The starting design was a 77-residue minibinder that rested two helices against a Knr4/Smi1-like domain-containing protein from Acinetobacter.

Target sequence: MVDAYLLDRLSKFYKDNQEMKGVPLTLDDINNVENILKIKLPEDYKLFVSTYGGSYAGLAIYGLKNAEMMGDETVIELTNRARKLLDDLKVDNYILKSVVVSDDGAGNPIFINVNGEVYIYYVDNGEYNKLGDSLGDVIEENFHEW

Starting binder: GKIARKKLQKLARDIRAYFEFKAYFERELGELEPGSEEYLELEAHAKKFLGNFLAQIAEDLAEFLIALAKDIAEANQ

Folding the sequences together gives this model.
């Protein structure tokens, strides 16, 4: 869960590390992403990106206008790319109801399912591994402020 | 086990992130005049940032080794 304590820690961290924070998504941005992807975005994800945009929080979490060091890929592009990949491989399209918010740097998508659970899909062997029960939990496991 | 594998994945992600951050800072510094106030300020920030990131990688490694040692101990029972 992305709670007030985690948000306070993230905000303090970004004050000293502005290059890791993106441009917050507006309500119109959120609605547009939901319309394009044909899903409801998870609440933890919406809270995170509406506060910080695509930002690094122990892992790269993509929005629309991301932190400068994260590059320009959007959550829309990441999700569509993973949907196409799984469709081309004729793998179950569980990801059609999910949003891809990150990757592991090796092309393996990290996504949030309809229950708010966070998974990684390993392209080379077709394996799904659960990373956490929520985006907030995944951030807590990976984020260490300094 | 699954815990050790998860810790290894975290370590690997952080190592890749470190090199991306390093490359970002090298590009930004390359756009500034060496020795200028802006260059020196960015260089100091980059050194502190990357140093803190290396400390994080060291913690990731320690957590992986602890998880691996537990897997080995359980396998020997």
């Amino acid at each position: 869960m992305v709670d007030a304590y985690l948000l306070d820690r993230l905000s303090k961290f970004y004050k000293d590390n502005q290059e890791m924070k993106g441009v917050p998504l507006t309500l119109d941005d959120i609605n547009n992403v939901e319309n394009i992807l044909k899903i409801k975005l998870p609440e933890d994800y919406k809270l995170f990106v509406s506060t910080y945009g695509g930002s690094y929080a122990g892992l790269a979490i993509y929005g629309l206008k991301n932190a400068e060091m994260m590059g320009d890929e959007t959550v829309i592009e990441l999700t569509n790319r993973a949907r196409k990949l799984l469709d081309d491989l004729k793998v179950d399209n569980y990801i059609l109801k999910s949003v891809v918010v990150s990757d592991d740097g090796a092309g393996n998508p990290i996504f949030i399912n309809v229950n708010g659970e966070v998974y990684i899909y390993y392209v080379d062997n077709g394996e799904y591994n659960k990373l956490g029960d929520s985006l907030g939990d995944v951030i807590e496991e990976n984020f260490h402020e300094w | 086990g699954k815990i050790a594998r998860k810790k290894l994945q975290k370590l690997a992600r952080d190592i890749r992130a470190y090199f991306e951050f390093k490359a970002y800072f090298e590009r930004e510094l390359g756009e500034l005049e060496p020795g200028s106030e802006e260059y020196l300020e960015l260089e100091a920030h980059a050194k502190k940032f990357l140093g803190n990131f290396l400390a994080q990688i060291a913690e990731d490694l320690a957590e992986f080794l602890i998880a691996l040692a537990k897997d080995i101990a359980e396998a020997n029972q």

However plausible they seem, all structures and binding effects here were computed, not measured.

The binder's first helix supplied most of the interface. Near its beginning, Arg5 and Lys6 formed salt bridges with target Glu127 and Glu141, and binder Gln9 and Arg13 hydrogen-bonded to target Tyr122 and Asn142. Farther along, the binder's Phe21, Tyr24 and Phe25 covered a patch around target Glu19, Met20 and Met69. From the second helix, Phe49, Asn52 and Phe53 gathered around Trp146 in a target loop. Each round made one or more substitutions in the parent, meaning the best binder so far, and was judged against it.

Round 1 tried Phe49→Val in the second helix, and the binder ended up with far better predicted binding. Phenylalanine had lain against target Asn17, Met20 and Trp146, and valine kept the hydrophobic partners, Met20 and Trp146. Binder His45 settled against target Asn17 and Glu19, and binder Arg5 gained a salt bridge to target Asp124, although binder Asp14 lost its hydrogen bond to target Tyr56. The ring may have been too bulky for the helix to seat well. Val49 was carried forward.

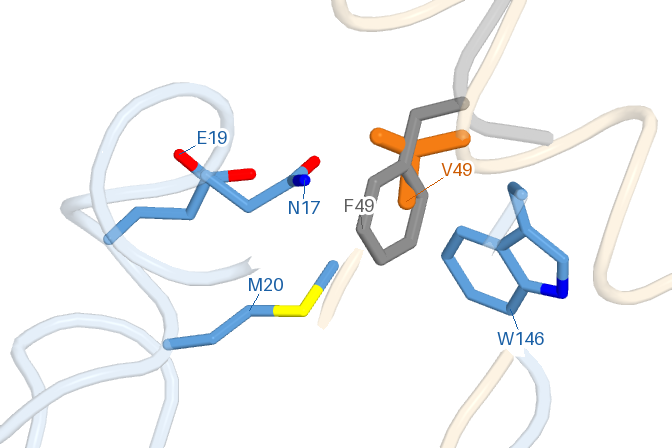
Phe49→Val, with the old side chain gray, the new one orange, and target Asn17, Glu19, Met20 and Trp146 blue. Dashes in these pictures mark polar contacts in a single prediction; some don't hold up in repeat predictions, and the text doesn't count them.

In round 2, the Arg13→Asn variant's predicted binding paralleled the parent's. Arginine, in the first helix, had touched target Asp104 and hydrogen-bonded to target Asn142. Asparagine bonded instead to the backbone of target Gly58, while binder Lys10 picked up the backbone of target Asn142. The new polar contacts seemingly offset the lost ones, and the parent stayed.

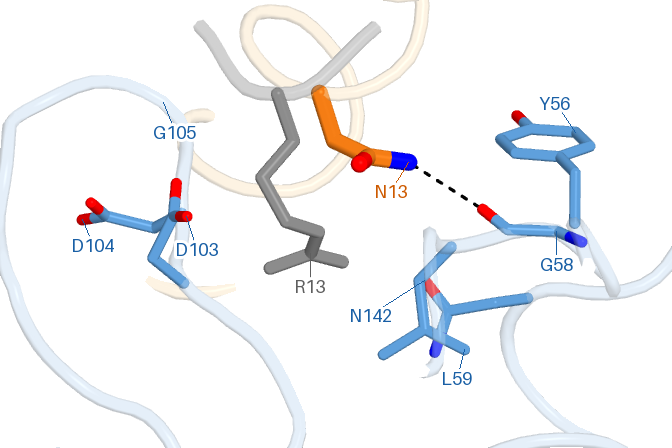
Arg13→Asn near target Gly58, Asp104 and Asn142.

When round 3 introduced Gln9→Ser in the first helix, we saw tighter predicted binding. In the parent, glutamine merely leaned on target Asp104 and Tyr122, whereas serine hydrogen-bonded to both. Binder Lys2 and Arg13 also gained contact with target Asn129 and Asp103, respectively. A short side chain gives up little freedom when it forms a hydrogen bond, which may have suited this close approach. Ser9 joined the parent.

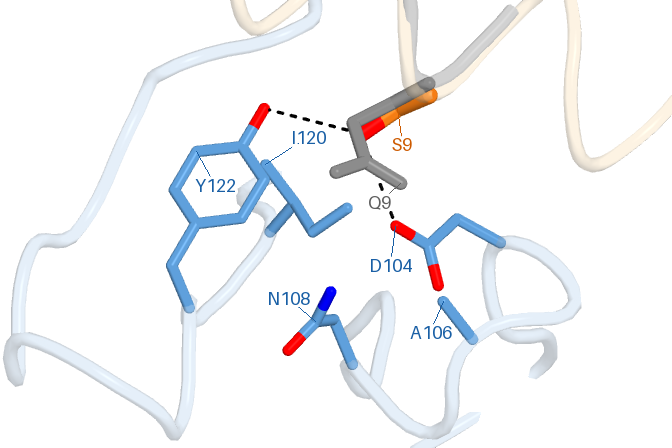
Gln9→Ser beside target Asp104 and Tyr122.

As for Lys2→Asn in round 4, the binder was predicted to bind about as well as before. Lysine, at the tip of the first helix, had rested against target Asn129, which asparagine only grazed. That contact appeared to be worth little, and Lys2 remained.

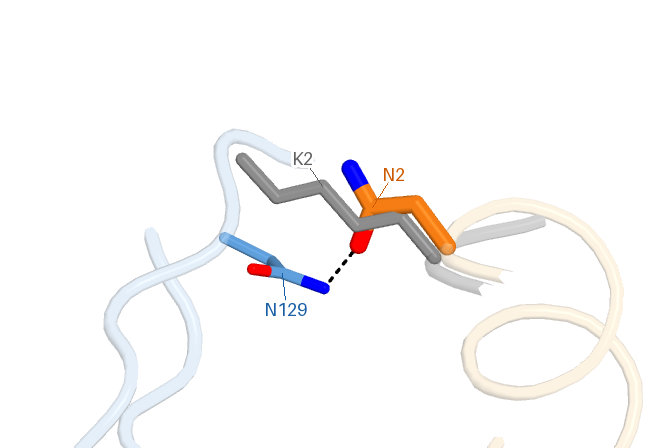
Lys2→Asn next to target Asn129.

In round 5, the Arg13→Leu variant matched the parent in computed binding. Leucine gave up contact with target Asp103 and the hydrogen bond to target Asn142, but met the target's hydrophobic Leu59. The backbone-to-backbone hydrogen bond with target Asp104 survived, and perhaps mattered more than the side chain. The parent was unchanged.

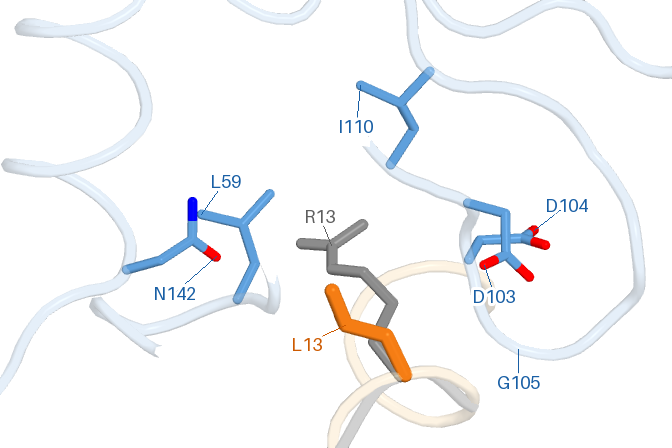
Arg13→Leu among target Leu59, Asp103, Asp104 and Asn142.

Introducing Phe21→Tyr in round 6 gave looser predicted binding. This first-helix ring had touched target Glu19, Met20, Tyr56 and Met69, and tyrosine kept all but Glu19. Its hydroxyl gained no hydrogen bond to the target, so it may have added bulk and a cost in shedding water without any return. It was set aside.

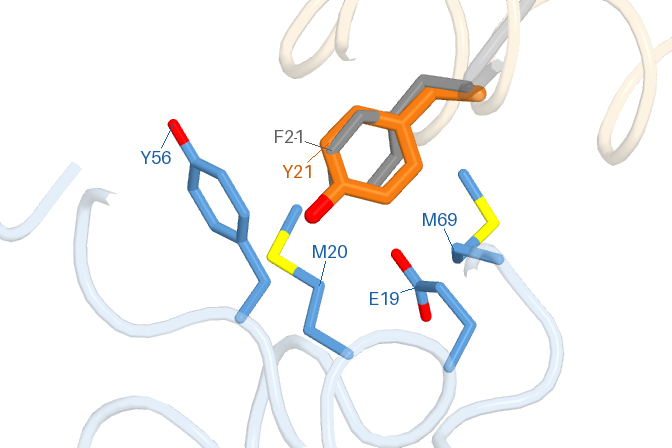
Phe21→Tyr with target Glu19, Met20, Tyr56 and Met69.

With Arg16→Gln in round 7, modelled binding ended up about where it had been. Arginine had reached from the first helix to form a salt bridge with target Asp103. Glutamine lost this but stayed against target Gly105 and hydrogen-bonded to its backbone, apparently an even trade. The parent kept Arg16.

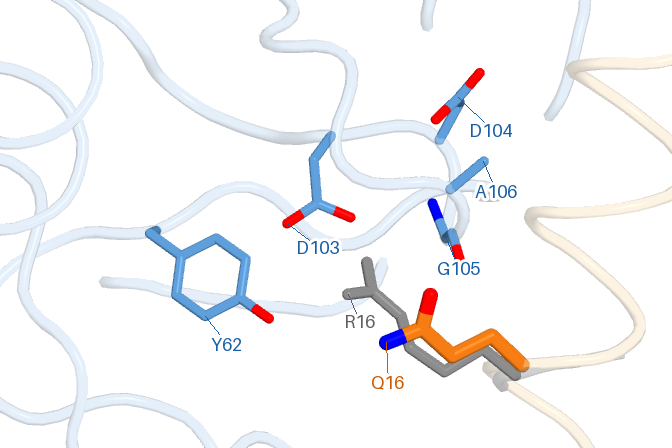
Arg16→Gln near target Asp103 and Gly105.

In round 8, the Phe21→Trp variant underperformed the parent in predicted binding and was dropped. Tryptophan touched target Glu19, Met20, Tyr56 and Met69 just as phenylalanine had, so the contacts did not explain the loss. Taken with the tyrosine result, it suggested limited room for a larger ring.

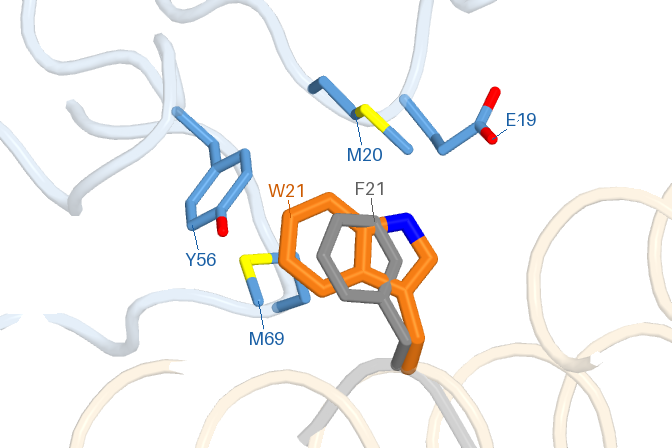
Phe21→Trp among target Glu19, Met20, Tyr56 and Met69.

When round 9 combined Phe21→Trp with Arg27→Ala, also in the first helix, predicted binding loosened. Tryptophan this time lost target Glu19, alanine gave up arginine's faint contact with target Glu68, and binder Ala17 came away from target Tyr56. Since tryptophan alone had been unfavorable, the loss did not show that Arg27 mattered. Neither substitution was kept.

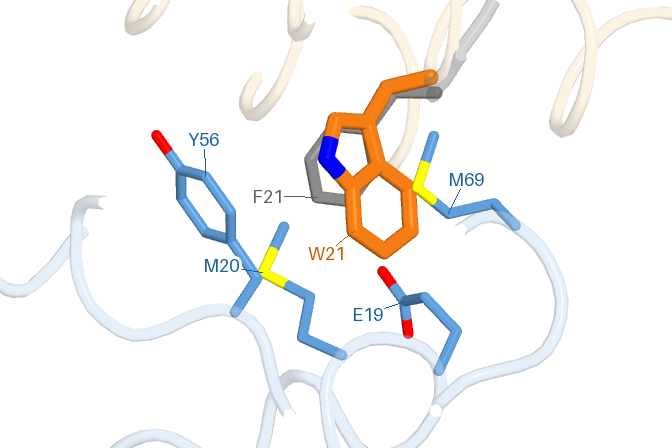
Phe21→Trp in the paired variant, with target Glu19, Met20, Tyr56 and Met69.

As for Phe53→Met in round 10, the binder ended up with much the same expected affinity. The second-helix phenylalanine had spanned target Tyr56 and Trp146. Methionine reached only Trp146, and binder Lys10 lost contact with target Asn142. A flexible hydrophobic side chain seemed adequate here, but Phe53 stayed.

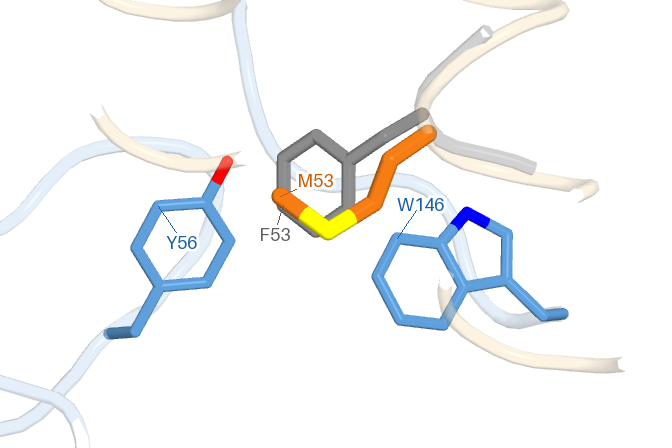
Phe53→Met beside target Tyr56 and Trp146.

In round 11, the variant carrying Tyr24→Leu and Asn52→Leu fell short of the parent in predicted binding. On the first helix, Leu24 still met target Glu19, Glu68 and Met69 but could not make tyrosine's hydrogen bond to Glu68. On the second, Leu52 lay against target Trp146 as asparagine had. The missing bond was a possible cause, although neither substitution was tested alone. Both were discarded.

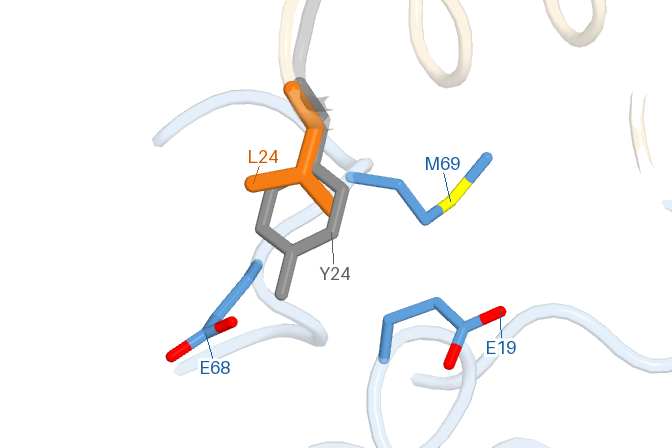
Tyr24→Leu with target Glu19, Glu68 and Met69.

When Lys2→Ser and Arg16→Ser entered together in round 12, computed binding held steady. The short serines only brushed target Asn129 and Gly105, respectively, and the salt bridge to target Asp103 disappeared. Salt bridges exposed to water often contribute little net energy, which could account for this tolerance. The parent stood.

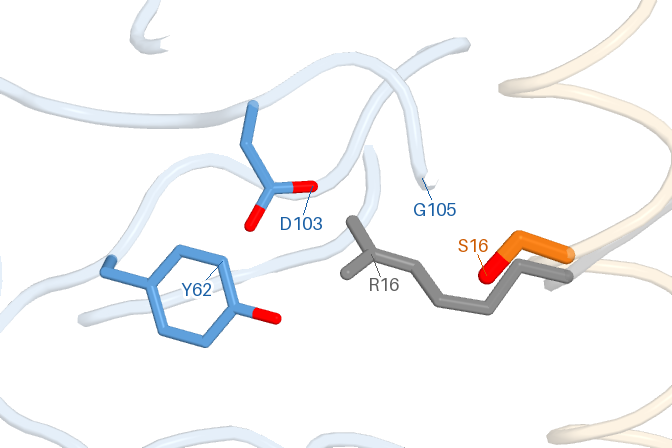
Arg16→Ser near target Tyr62, Asp103 and Gly105.

Round 13 tried Phe25→Tyr in the first helix, and the binder was predicted to bind about as well as before. The ring stayed against target Glu19, and the new hydroxyl hydrogen-bonded to it. That bond may only have replaced ones both groups could make with water. Phe25 was retained.

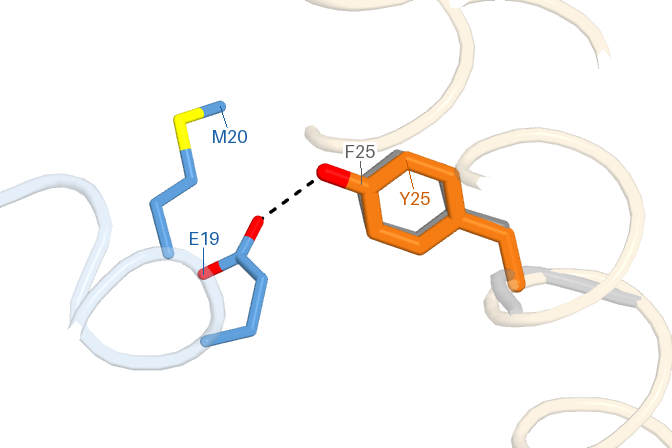
Phe25→Tyr beside target Glu19 and Met20.

In round 14, the Lys2→Ile variant's modelled binding paralleled the parent's, and it was not adopted. Isoleucine preserved the contact with target Asn129, while binder Lys6 slipped off target Leu131. Charged, polar and hydrophobic residues had now fared alike at binder position 2, suggesting a peripheral role.

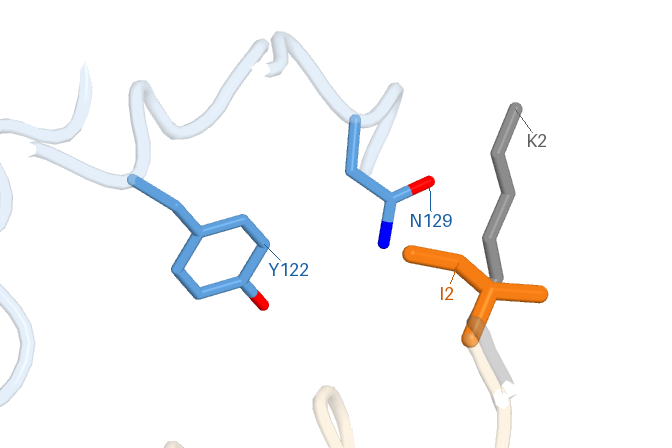
Lys2→Ile with target Tyr122 and Asn129.

Introducing Arg13→Gln in round 15 left predicted binding steady. Glutamine kept the backbone hydrogen bond to target Asp104 but lost arginine's contacts with target Asp103 and Asn142. Binder Lys10 took over hydrogen bonding to that asparagine, so a neighbor may have compensated. The parent was again unchanged.

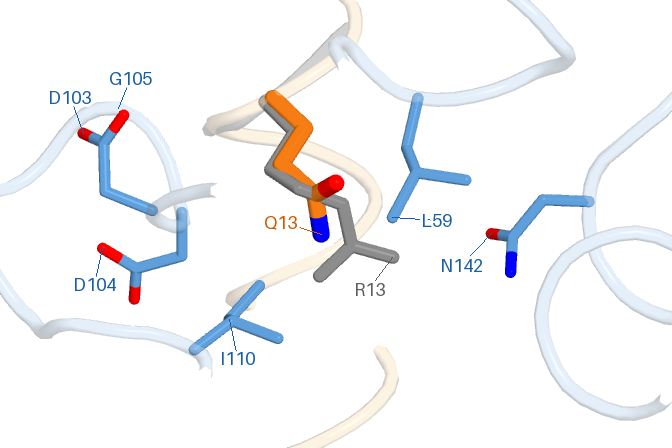
Arg13→Gln among target Asp103, Asp104 and Asn142.

As for Glu20→Leu in round 16, expected binding ended up about the same. The first-helix glutamate had scarcely reached target Met69, whereas leucine nestled against it. Although chemically well matched, the pair perhaps buried too little surface to matter, and Glu20 stayed in the binder.

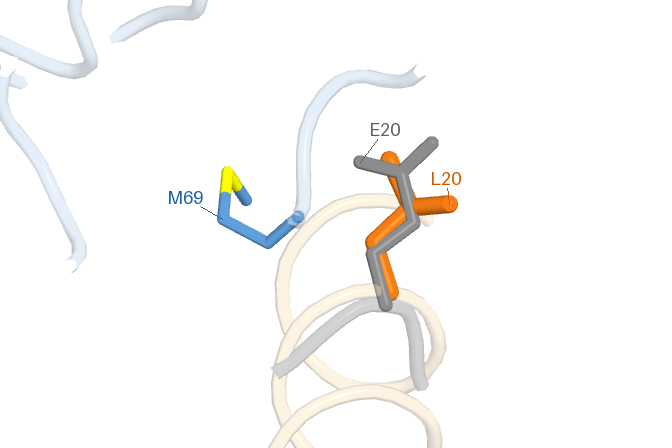
Glu20→Leu next to target Met69.

In round 17, the Ala12→Thr variant outperformed the parent in predicted binding. Alanine, in the first helix, had only skimmed target Asp104, but threonine hydrogen-bonded to that residue's backbone. Binder Arg13 also shifted from target Asp103 to Leu59. The added hydroxyl probably helped fasten the helix to the loop already held by binder Ser9. Thr12 was carried forward.

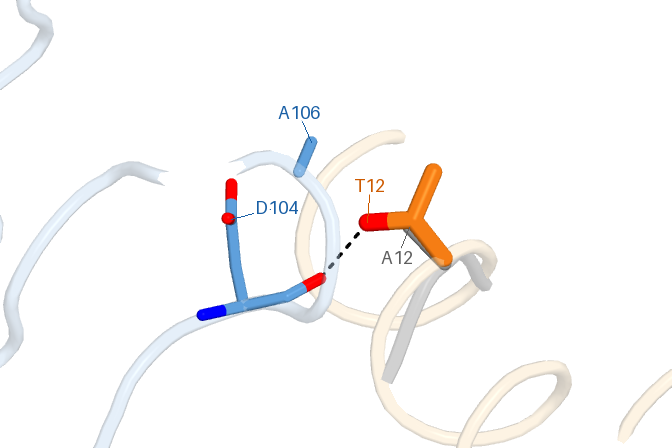
Ala12→Thr beside target Asp104 and Ala106.

When round 18 introduced Val49→Thr and Gln56→Met in the second helix, we saw steady predicted binding. Threonine, similar to valine in size but more polar, made only glancing contact with target Met20 and Trp146. Methionine exchanged glutamine's hydrogen bond to target His144 for contact with target Trp146. The effects may have cancelled or both been small, and neither substitution was kept.

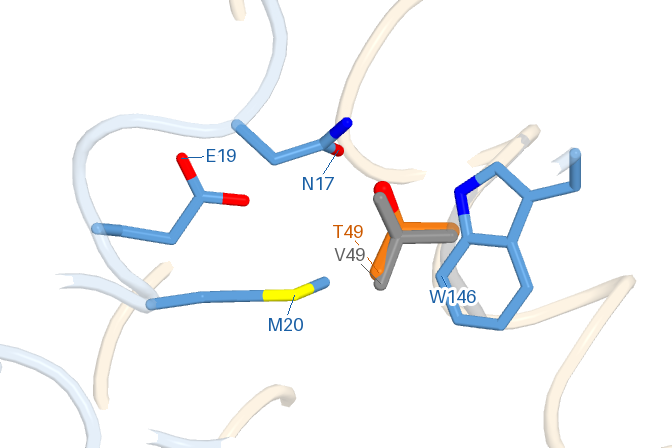
Val49→Thr with target Asn17, Glu19, Met20 and Trp146.

With Arg13→Gly and Phe21→Thr in round 19, the binder ended up with better predicted binding. Glycine lost arginine's contacts with target Leu59 and Asn142, keeping only the backbone hydrogen bond to target Asp104. Threonine retained just target Met69 from the ring's former patch. Elsewhere, binder Lys10 hydrogen-bonded to the backbone of target Gly58, binder Asp14 regained its bond to target Tyr56, and binder Phe53 reached target Met20. In exchange, binder Val49 left that methionine and binder Tyr24 lost its bond to target Glu68, which was evidently not essential. Removing bulk may have let the helices settle differently, but neither substitution could be credited alone. Both were kept.

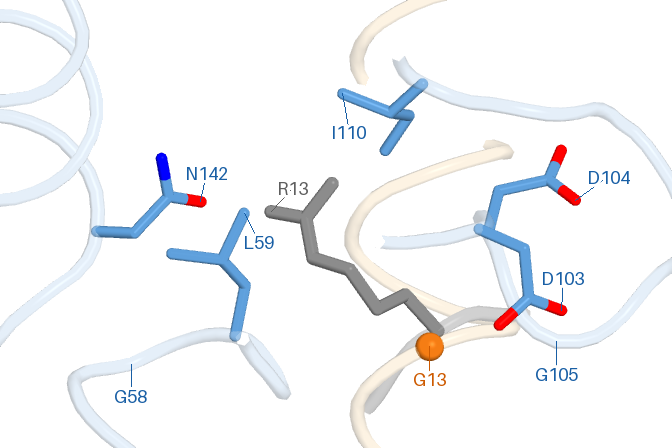
Arg13→Gly near target Gly58, Leu59, Asp104 and Asn142.

The best design of the series thus carried Gln9→Ser, Ala12→Thr, Arg13→Gly, Phe21→Thr and Phe49→Val. It ranked far above the start in predicted binding, and its interface was modelled with confidence.

Final binder: GKIARKKLSKLTGDIRAYFETKAYFERELGELEPGSEEYLELEAHAKKVLGNFLAQIAEDLAEFLIALAKDIAEANQ

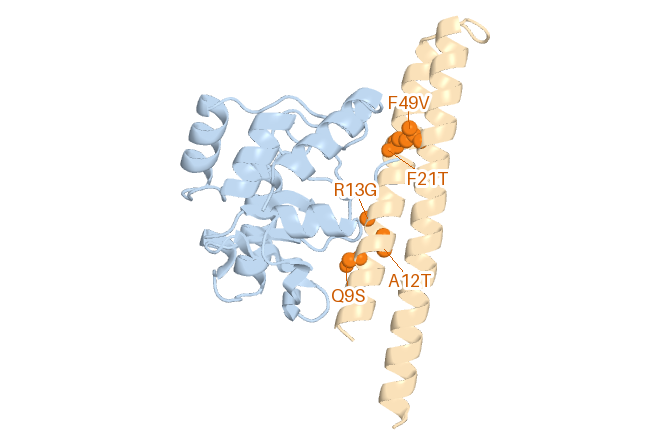
The whole final complex, with the target pale blue, the binder pale orange and the side chains that differ from the start as orange spheres.

Overall, the predictions favored a binder that met the target's Asp104 loop with small hydroxyl-bearing side chains, serine at binder position 9 and threonine at 12, alongside a backbone hydrogen bond from position 13, which needed no long side chain. Around target Trp146, they favored a compact residue such as valine at binder position 49, with hydrophobic phenylalanine or methionine at 53. Threonine at binder position 21 was favored beside target Met69, at least in company with Gly13. Binder Tyr24 and Phe25 covered the region of target Glu19, while the binder's Arg5, Lys6, Lys10, Asp14 and His45 supplied polar contacts whose individual worth was never tested.

The choices to avoid, by these predictions, were phenylalanine at binder position 49, tyrosine or tryptophan at 21, and leucines at 24 and 52 together. Changes at binder positions 2, 16, 20 and 25 made little difference, even when they added a contact. This target appeared to favor a close, uncrowded fit secured by short hydrogen-bonding side chains.